# Reading an antibody interface with a HicA toxin

The target is a bacterial HicA-family toxin, part of a toxin–antitoxin addiction module.

Target sequence: MSDCSGRTGQELSRALEKIGFRVLRRRDEYLYLRHPDGRSTTVPTRDGERIGPGLLALILRDCELWRRQLAELL

The binder is an antibody Fv, with each chain numbered sequentially.

Starting sequences: VH: EVQLQQSGPVLVKPGASVKISCKASGYTFTEKSIHWVRQSNGKSLEWIGRIIPNNDFISYKHNFKDKASLTVDKSSSTAYMELHSLTSEDSAVYYCARLGLDYWGQGTTLTVSS VL: QAVVTQESALTTSPGETVTLTCRSSTGAVGDDYSANWVQEKPDHLFTGLIAGTDHRNPGVPARFSGSLIGDKAALTITGAQTEDEAIYFCALRYKRYMVFGGGTKLTVL

Co-folded model of the target and the binder:
Amino acid sequence: MSDCSGRTGQELSRALEKIGFRVLRRRDEYLYLRHPDGRSTTVPTRDGERIGPGLLALILRDCELWRRQLAELL
Amino acid sequence: EVQLQQSGPVLVKPGASVKISCKASGYTFTEKSIHWVRQSNGKSLEWIGRIIPNNDFISYKHNFKDKASLTVDKSSSTAYMELHSLTSEDSAVYYCARLGLDYWGQGTTLTVSS
Amino acid sequence: QAVVTQESALTTSPGETVTLTCRSSTGAVGDDYSANWVQEKPDHLFTGLIAGTDHRNPGVPARFSGSLIGDKAALTITGAQTEDEAIYFCALRYKRYMVFGGGTKLTVL
């Protein structure tokens, strides 16, 4: 079981891009990502900030990913 | 080939509950969410909700959260929607569609008749 | 609660370019939304044309394209065909939620 906690928004964004999400906009220290199939999420990218487990769960839900699937991309 | 096969038409009395099925084939069921949509009066579509088969997170449109209950059976690749406390206003054709709305079931006609 | 609005009906002719639009009552349809376009033909035949605002699904003719125009999502049919006569629904996805528009009846004469 890979650990997805403690990752930055930049790391998560790069992982999501590997499976076809694209960054559409960077605004107010957030990345807006969208997949061609319509899934979308918002990832905070404040300098040095690590994504907590609660926000990670919401991002996984938006992207319809299992924790293991995301961990394999990190 | 992707197919979503729904259960047949249903006629019930007001106050009843009904369970509509949507059997998926031609793709990996657990990798794509199932959306439920109804069509009333032959034109307007309403999004009811979505279920992700491999985790239990379910999202409902607010006005359906007490009307509908979404479940899945992963072993049979089947999604279910149970509709509760039916009234004549719930008479419609109900569809399942997978993530991206690219493939749709054939529809299940629900008639609630007093 | 968002209301998604589409033209109720449009008429075009074979070979013409027609654009259908989809707007939200809550504001501009921007990058935080995903637009889907779905075609309904007779006998309740639903086919997804566009997902993710601009991604044409496999097998969908190239004359169909999706985009953002101003504050709206748009479906453009470049060189309409008689078989394109149908009802077209827009659905706007915001994160995990989705709202359908009222549908546009396209007539091709």
């Amino acid at each position: 079981m890979s650990d997805c906690s403690g990752r930055t928004g930049q790391e998560l964004s790069r992982a999501l891009e590997k499976i076809g999400f694209r960054v559409l906009r960077r605004r107010d220290e957030y990345l807006y990502l969208r997949h061609p199939d319509g899934r979308s999420t918002t990832v905070p990218t404040r300098d040095g900030e690590r994504i907590g487990p609660g926000l990670l769960a919401l991002i996984l839900r938006d992207c319809e990913l299992w924790r293991r699937q995301l961990a394999e991309l990190l | 080939e992707v197919q979503l096969q729904q259960s047949g038409p249903v006629l019930v009395k007001p106050g009843a509950s009904v369970k509509i099925s949507c059997k998926a084939s031609g793709y990996t069921f657990t990798e794509k969410s199932i959306h439920w949509v109804r069509q009333s009066n032959g034109k307007s579509l309403e999004w009811i909700g979505r279920i992700i088969p491999n985790n239990d997170f379910i999202s409902y449109k607010h006005n359906f959260k007490d009307k509908a209950s979404l479940t899945v059976d992963k072993s049979s690749s089947t999604a279910y929607m149970e509709l509760h406390s039916l009234t004549s206003e719930d008479s419609a054709v109900y569809y399942c569609a997978r993530l991206g709305l690219d493939y749709w079931g054939q529809g299940t006609t629900l008639t609630v008749s007093s | 609660q968002a209301v998604v609005t589409q033209e109720s009906a449009l008429t075009t002719s074979p070979g013409e370019t027609v654009t259908l639009t989809c707007r939200s009552s809550t504001g501009a349809v921007g990058d935080d939304y995903s637009a889907n376009w779905v075609q309904e033909k007779p006998d309740h035949l639903f086919t997804g044309l566009i997902a993710g605002t601009d991604h044409r699904n496999p097998g969908v003719p190239a004359r169909f394209s999706g985009s953002l125009i101003g504050d709206k999502a748009a479906l453009t049919i470049t060189g309409a065909q008689t078989e394109d006569e149908a009802i077209y629904f827009c659905a706007l996805r915001y994160k995990r939620y989705m709202v359908f528009g009222g549908g546009t009846k396209l007539t091709v004469l």

The site on the target has two parts: strands and a connecting loop spanning R34 to T41, with R25 nearby, and a helix-and-loop stretch including R61, D62, E64, L65 and W66. Initially, the light chain covers most of the first part and the heavy chain most of the second.

Binder residues are labelled heavy or light; all others belong to the target. Each trial mutates the parent sequence, meaning the best design so far, and is compared with it. Nothing here is measured: all structures and binding effects are computational predictions.

## The CDR-H2 and CDR-L1 edges

Trial 1. After heavy N54Q, is the binder predicted to bind the target more or less avidly?

Result: Apparently neither; predicted binding looks unchanged. Heavy N54 in CDR-H2 rests against target W66, whereas the longer glutamine only grazes W66 and Q69. That packing seems to contribute little, and the parent sequence stays.

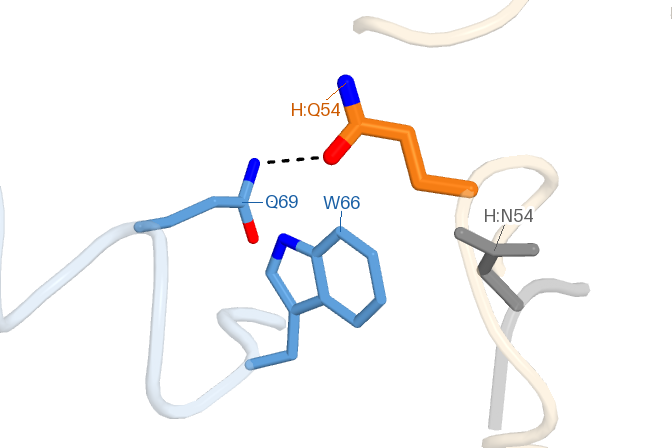
Heavy N54Q beside target W66 and Q69, with the old side chain gray, the new one orange and target residues blue. Here and below, any dashes link polar atoms that lie close in one sampled model; a bond that most other predictions lack is treated as absent in the text.

Trial 2. Can you tell whether light D31E improves predicted affinity?

Result: No, predicted affinity is steady. This CDR-L1 residue keeps its salt bridge to target R25, trading packing against L24 for packing against R25 and Y32 and a backbone hydrogen bond to Y32. Either acid appears to serve, and the mutation is not kept.

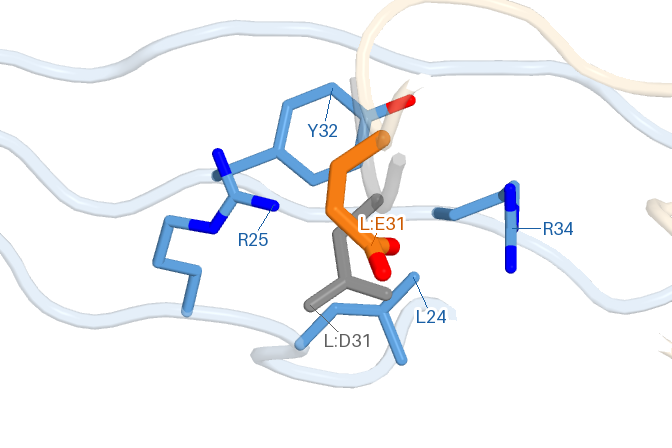
Light D31E with target L24, R25, Y32 and R34.

Trial 3. Does heavy R50H with light D31E/N36H/A51M give better computed affinity than the parent sequence has?

Result: No, about equal computed affinity. Heavy H50 gives up the salt bridge to target E64, while light E31 still pairs with R25. Light H36 only brushes the target loop, and light M51 adds P36 to its D37 contact. Elsewhere, light S34 and light T53 lose hydrogen bonds, but light K95 pairs with D62. Gains may offset losses, and nothing is carried forward.

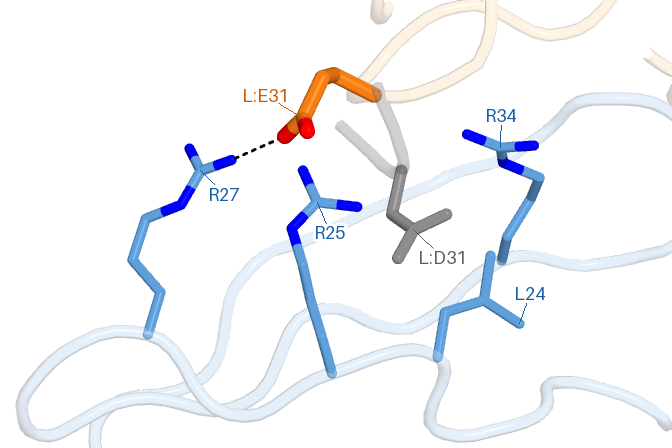
Light D31E with target L24, R25, R27 and R34.

Trial 4. How would you classify predicted binding after heavy N54Y/F57W with light D31W/A51R: increased, decreased or unchanged?

Result: Decreased, by prediction. Heavy Y54 still meets target W66, heavy W57 reaches L60 as well as R61, and light R51 lies against P36 and D37. Light W31 covers L24 and R25 but cannot form the salt bridge. That loss, or bulk at light 51, may be responsible, although neither is isolated. The set is dropped.

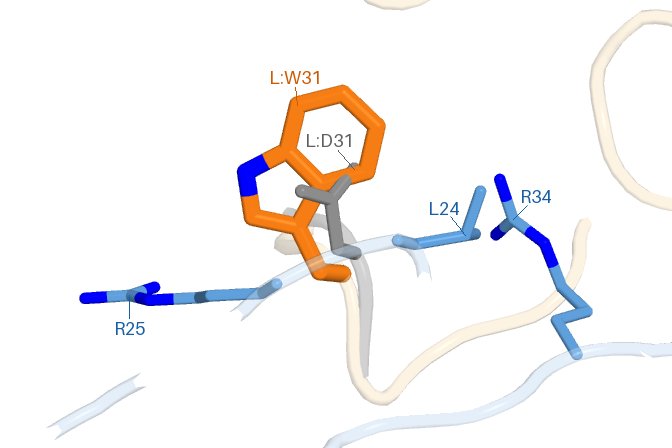
Light D31W with target L24, R25 and R34.

Trial 5. What is your best estimate: does heavy F57A with light Y33E/G52R/R93H strengthen, weaken or preserve modelled binding?

Result: Weakens it greatly, by this estimate. No reliable binding arrangement emerges, so the new contacts are unknown. In the parent sequence, which stays, heavy F57 leans on target R61, light Y33 and light G52 make backbone hydrogen bonds to R34, and light R93 pairs with E64. Disturbing both parts of the site together is probably too much.

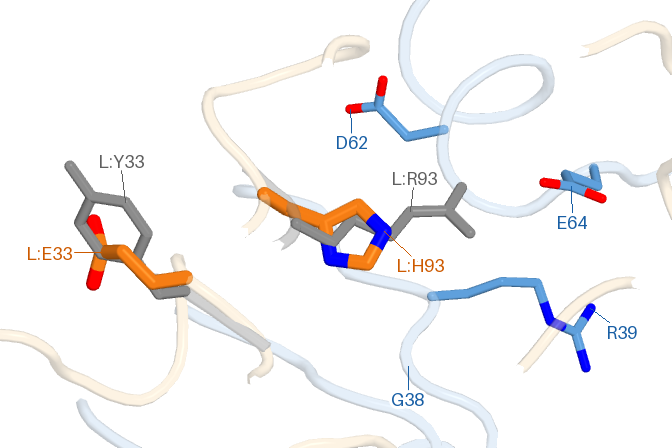
Light R93H/Y33E laid onto the parent sequence's pose, with target G38, R39, D62 and E64.

## Around the target's loops and helices

Trial 6. Would light H55Y be expected to hurt the binder's grip?

Result: No, binding is expected to hold steady. Histidine and tyrosine at this CDR-L2 position both lie against target P36. Either ring can offer proline a flat surface, which may explain the tie. The histidine stays.

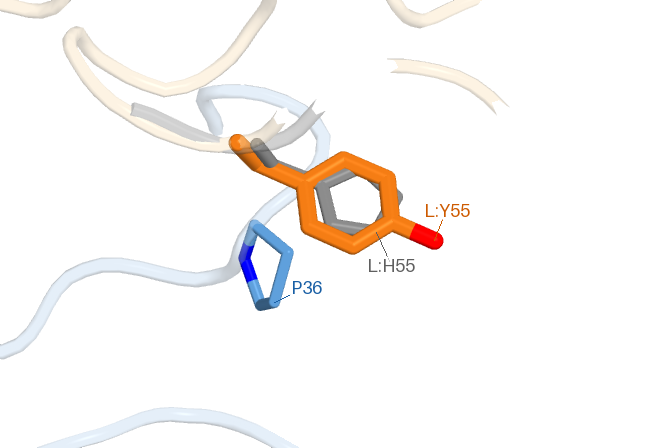
Light H55Y with target P36.

Trial 7. After light S34T, does the modelled binder hold the target more or less avidly?

Result: Apparently neither; modelled binding looks unchanged. Threonine retains a hydroxyl in CDR-L1, preserving the hydrogen bond to the backbone of target G38, and adds packing against R34. Heavy N54 and heavy N55 gain hydrogen bonds to Q69 and the L65 backbone, respectively. These additions bring no evident benefit, and the serine stays.

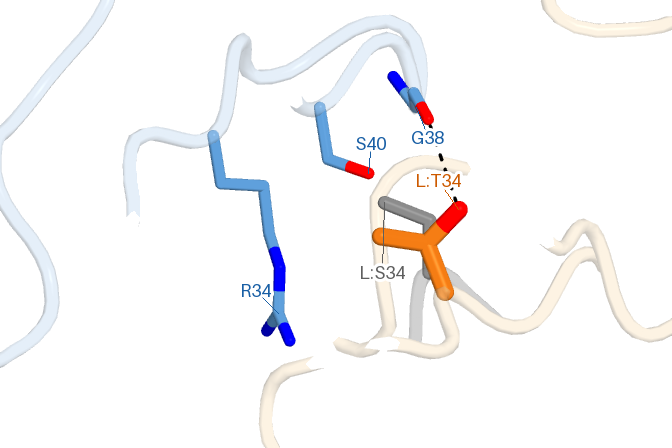
Light S34T with target R34, G38 and S40.

Trial 8. Could you say whether heavy T30W improves computed affinity?

Result: No, computed affinity is steady. Neither side chain at this CDR-H1 position makes lasting contact with the target, so the large ring probably has nothing to cover. A salt bridge appears between light K95 and target D62, but the parent sequence stands.

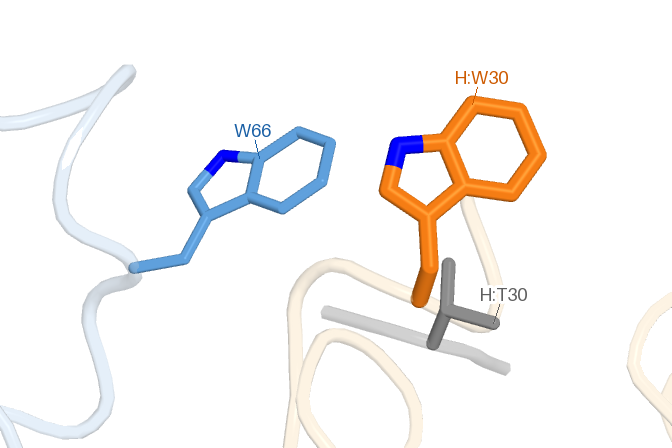
Heavy T30W with target W66.

Trial 9. Does heavy F57W give better predicted affinity than the parent sequence has?

Result: Yes, better predicted affinity. Phenylalanine at this CDR-H2 position contacts target R61, while tryptophan spans both L60 and R61. Its broader ring plausibly buries more of the helix's nonpolar surface. Heavy F57W joins the parent sequence. Its success alone suggests that the accompanying mutations caused the decline in trial 4.

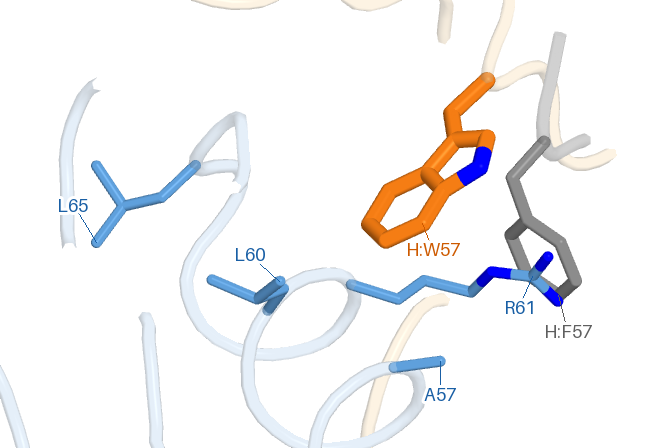
Heavy F57W with target A57, L60, R61 and L65.

Trial 10. With heavy N54Q on this new parent sequence, is predicted binding increased, decreased or unchanged?

Result: Unchanged, by prediction. Glutamine now rests against target W66, just as asparagine does. The two amides again seem interchangeable, and the mutation is not kept.

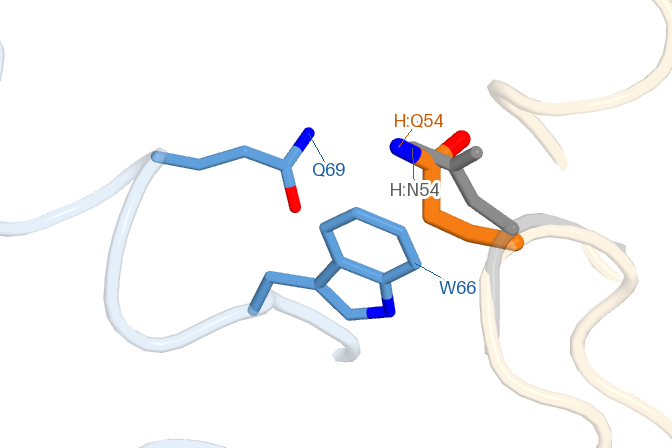
Heavy N54Q with target W66 and Q69.

## CDR-H3 and the light-chain loops

Trial 11. Would you estimate that heavy I52D/L99F with light D31L/Y33N strengthens, weakens or preserves computed binding?

Result: Weakens it sharply, by this estimate. The variant cannot be placed on the target with confidence and is discarded. In the parent sequence, heavy I52 touches target E64, heavy L99 fits against D37 and R39, light D31 pairs with R25, and light Y33 makes a backbone hydrogen bond to R34. An acid beside E64, crowding in CDR-H3 and a lost salt bridge are all possible causes.

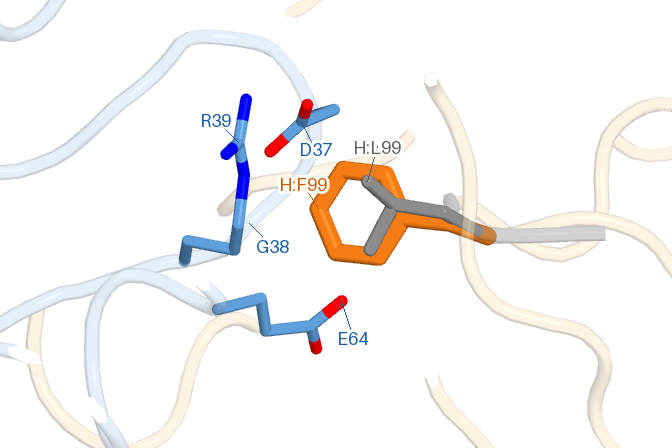
Heavy L99F laid onto the parent sequence's pose, with target D37, G38, R39 and E64.

Trial 12. Would light D32E hurt the binder's predicted grip?

Result: No, predicted binding holds steady. This CDR-L1 aspartate only skims target Y32 and S40, and glutamate only skims S40. The position seems too loosely engaged for length to matter, and the aspartate stays.

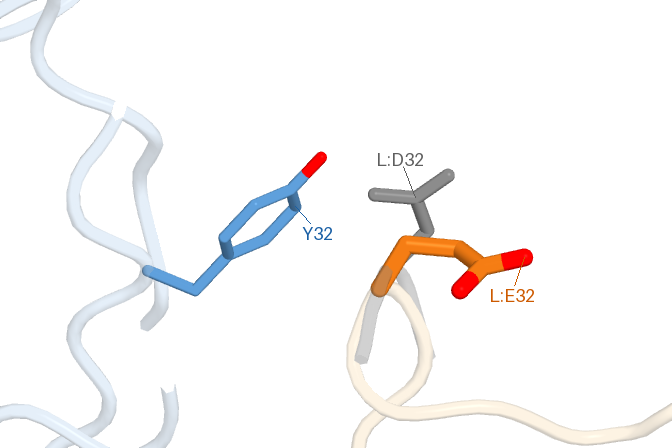
Light D32E with target Y32.

Trial 13. After heavy L99R with light G30N/D54E/R96L, is the binder expected to bind more or less avidly?

Result: Far less avidly, the prediction suggests. Heavy R99 keeps the leucine's packing and gains salt bridges to target D37 and E64, but brings positive charge close to R39. Light L96 still touches R61 and removes a like-charge pairing there, while light N30 and light E54 contribute little or no contact. Confining an arginine beside R39 may cost more than its bridges repay, though this is not tested alone. The set is dropped.

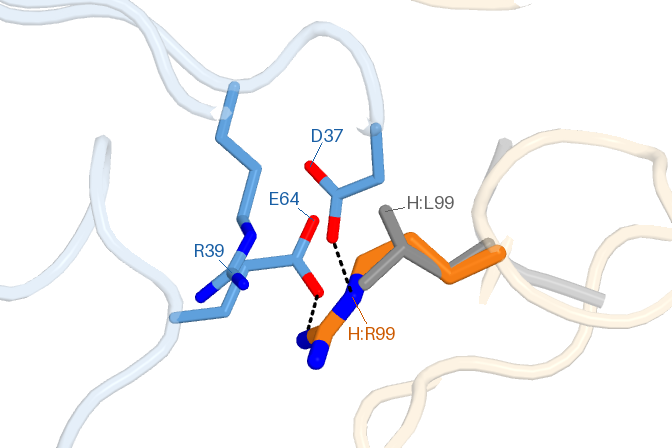
Heavy L99R with target D37, R39 and E64.

Trial 14. Can you tell whether heavy R50L with light D31E/H55R/R96L improves modelled affinity?

Result: No, modelled affinity drops steeply. Heavy L50 loses the salt bridge to target E64. Light E31 still pairs with R25, light R55 still meets P36, and light L96 touches R61 and E64. Surrounding the charged E64 with leucines may be costly; the histidine at heavy 50 in trial 3 also loses the bridge but remains polar. The parent sequence stands.

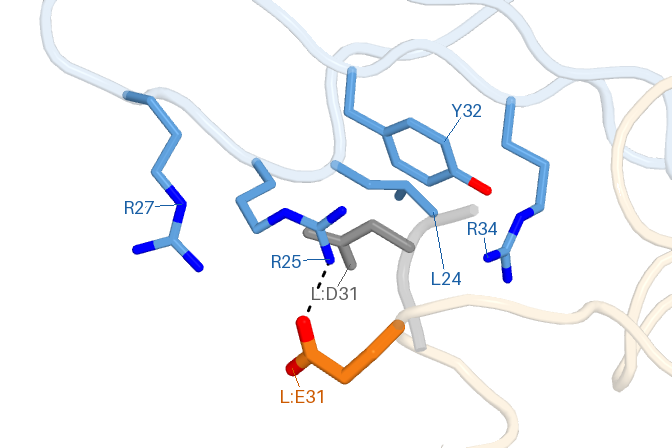
Light D31E with target L24, R25, R27, Y32 and R34.

Trial 15. Does heavy R50H/N54W with light G52H/R96Q give better predicted affinity than the parent sequence has?

Result: No, far poorer predicted affinity. There is no trustworthy model of the complex, and the set is dropped. In the parent sequence, heavy R50, heavy N54 and light R96 meet target E64, W66 and R61, respectively. Light G52 makes backbone hydrogen bonds to R34 and P36, an approach so close that it may leave no room for histidine.

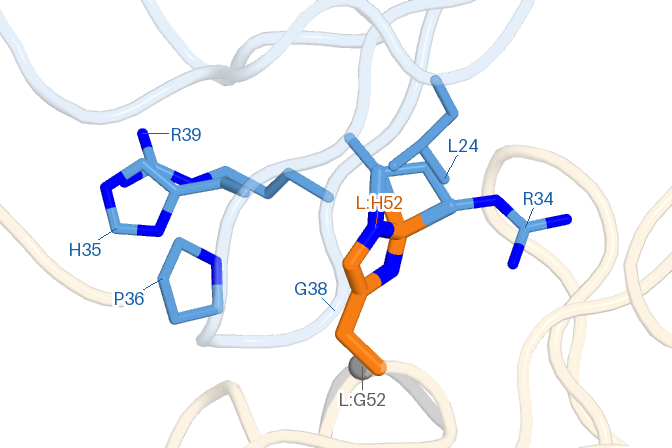
Light G52H with target R34, H35, P36 and G38.

Trial 16. How would you classify computed binding after heavy G100M with light G52S/T53W/D54N: increased, decreased or unchanged?

Result: Greatly decreased, as computed. Light S52 and light W53 lose CDR-L2's hydrogen bonds to target R34 and P36, and light N54 remains out of contact. Heavy M100 presses on D37 and G38, where glycine hardly reaches D37. The binder shifts: heavy N55 gains hydrogen bonds, but heavy S33 loses E64, heavy W57 loses L60 and heavy L99 loses R39. Added bulk may be displacing the target loop. Nothing is kept.

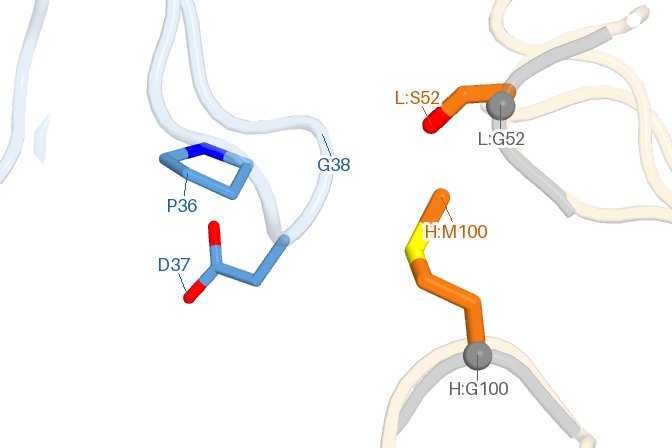
Light G52S and heavy G100M with target P36, D37 and G38, the old binder laid onto the new pose.

## CDR-H2 and the light framework

Trial 17. What is your best estimate: does heavy I52F/N54Q/N55D with light D32E strengthen, weaken or preserve predicted binding?

Result: Strengthens it, by this estimate. Heavy F52 reaches target L65 in addition to E64. Heavy Q54 stays against W66, heavy D55 leaves it, and light E32 makes no lasting contact. Light S34 moves its packing from G38 to R34 and light R93 picks up G38, while heavy W57 loses L60 and light Y33 loses its bond to R34. Wider aromatic packing is a plausible explanation, since heavy N54Q and light D32E are each neutral alone, but heavy I52F is not separated from heavy N55D. All four mutations enter the parent sequence.

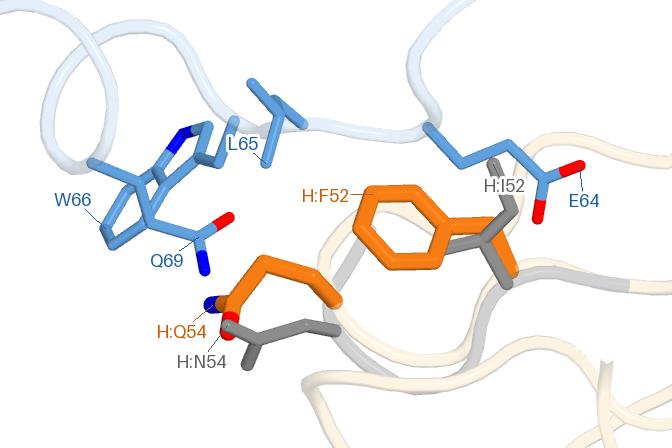
Heavy I52F/N54Q with target E64, L65, W66 and Q69.

Trial 18. Would light A51L be expected to hurt the binder's grip?

Result: Yes, it is expected to weaken binding. Both side chains at this framework position sit against target D37, so the contacts do not explain the decline. Branched leucine may fit awkwardly, whereas flexible methionine is tolerated within the combination in trial 3. The alanine stays.

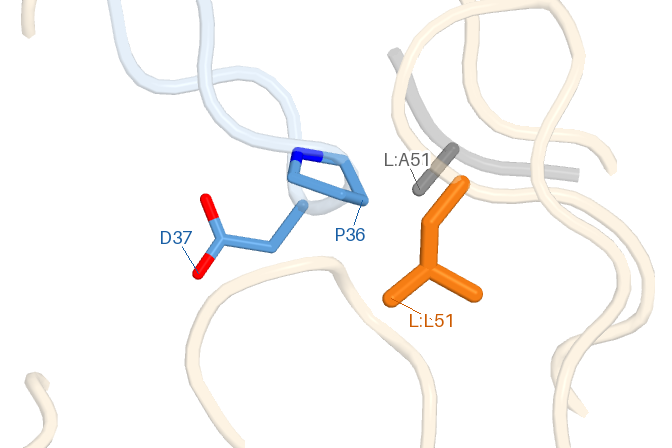
Light A51L with target P36 and D37.

## The whole interface

The best design comes from trial 17 and carries heavy I52F/N54Q/N55D/F57W with light D32E. Its predicted binding is far better than the starting design's, and its interface is modelled with confidence.

Final sequences: VH: EVQLQQSGPVLVKPGASVKISCKASGYTFTEKSIHWVRQSNGKSLEWIGRIFPQDDWISYKHNFKDKASLTVDKSSSTAYMELHSLTSEDSAVYYCARLGLDYWGQGTTLTVSS VL: QAVVTQESALTTSPGETVTLTCRSSTGAVGDEYSANWVQEKPDHLFTGLIAGTDHRNPGVPARFSGSLIGDKAALTITGAQTEDEAIYFCALRYKRYMVFGGGTKLTVL

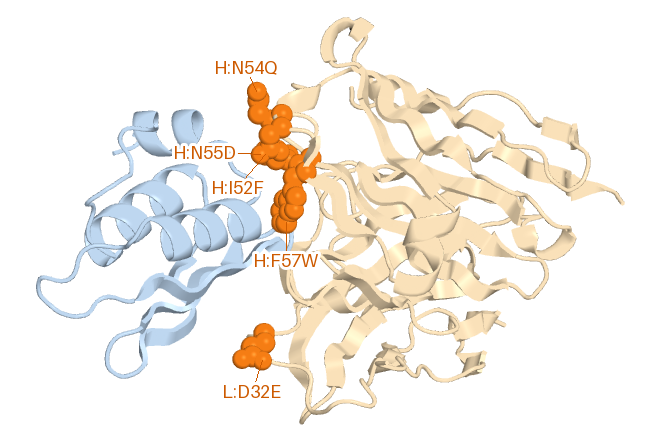
The final complex, with the target pale blue, the binder pale orange and side chains that differ from the start as orange spheres.

The predictions favor aromatic side chains in CDR-H2: tryptophan at heavy 57 against target R61 and, less certainly, phenylalanine at heavy 52 against E64 and L65. They also favor polar partners for the target's charges. Heavy S33, heavy R50 and light R93 surround E64, light K95 pairs with D62, and an acid at light 31 meets R25.

Around the target's P36 to G38 loop, the predictions favor a close fit: small residues at light 51 and light 52, a hydroxyl at light 34, a ring at light 55 and leucine at heavy 99. Swapping amides at heavy 54, or enlarging heavy 30 or light 32, achieves little alone.

Leucine at light 51 is disfavored on its own. Replacing light Y33, light G52, light R96 or heavy L99, or removing the acid at light 31, also looks risky, although that evidence comes only from combined mutations.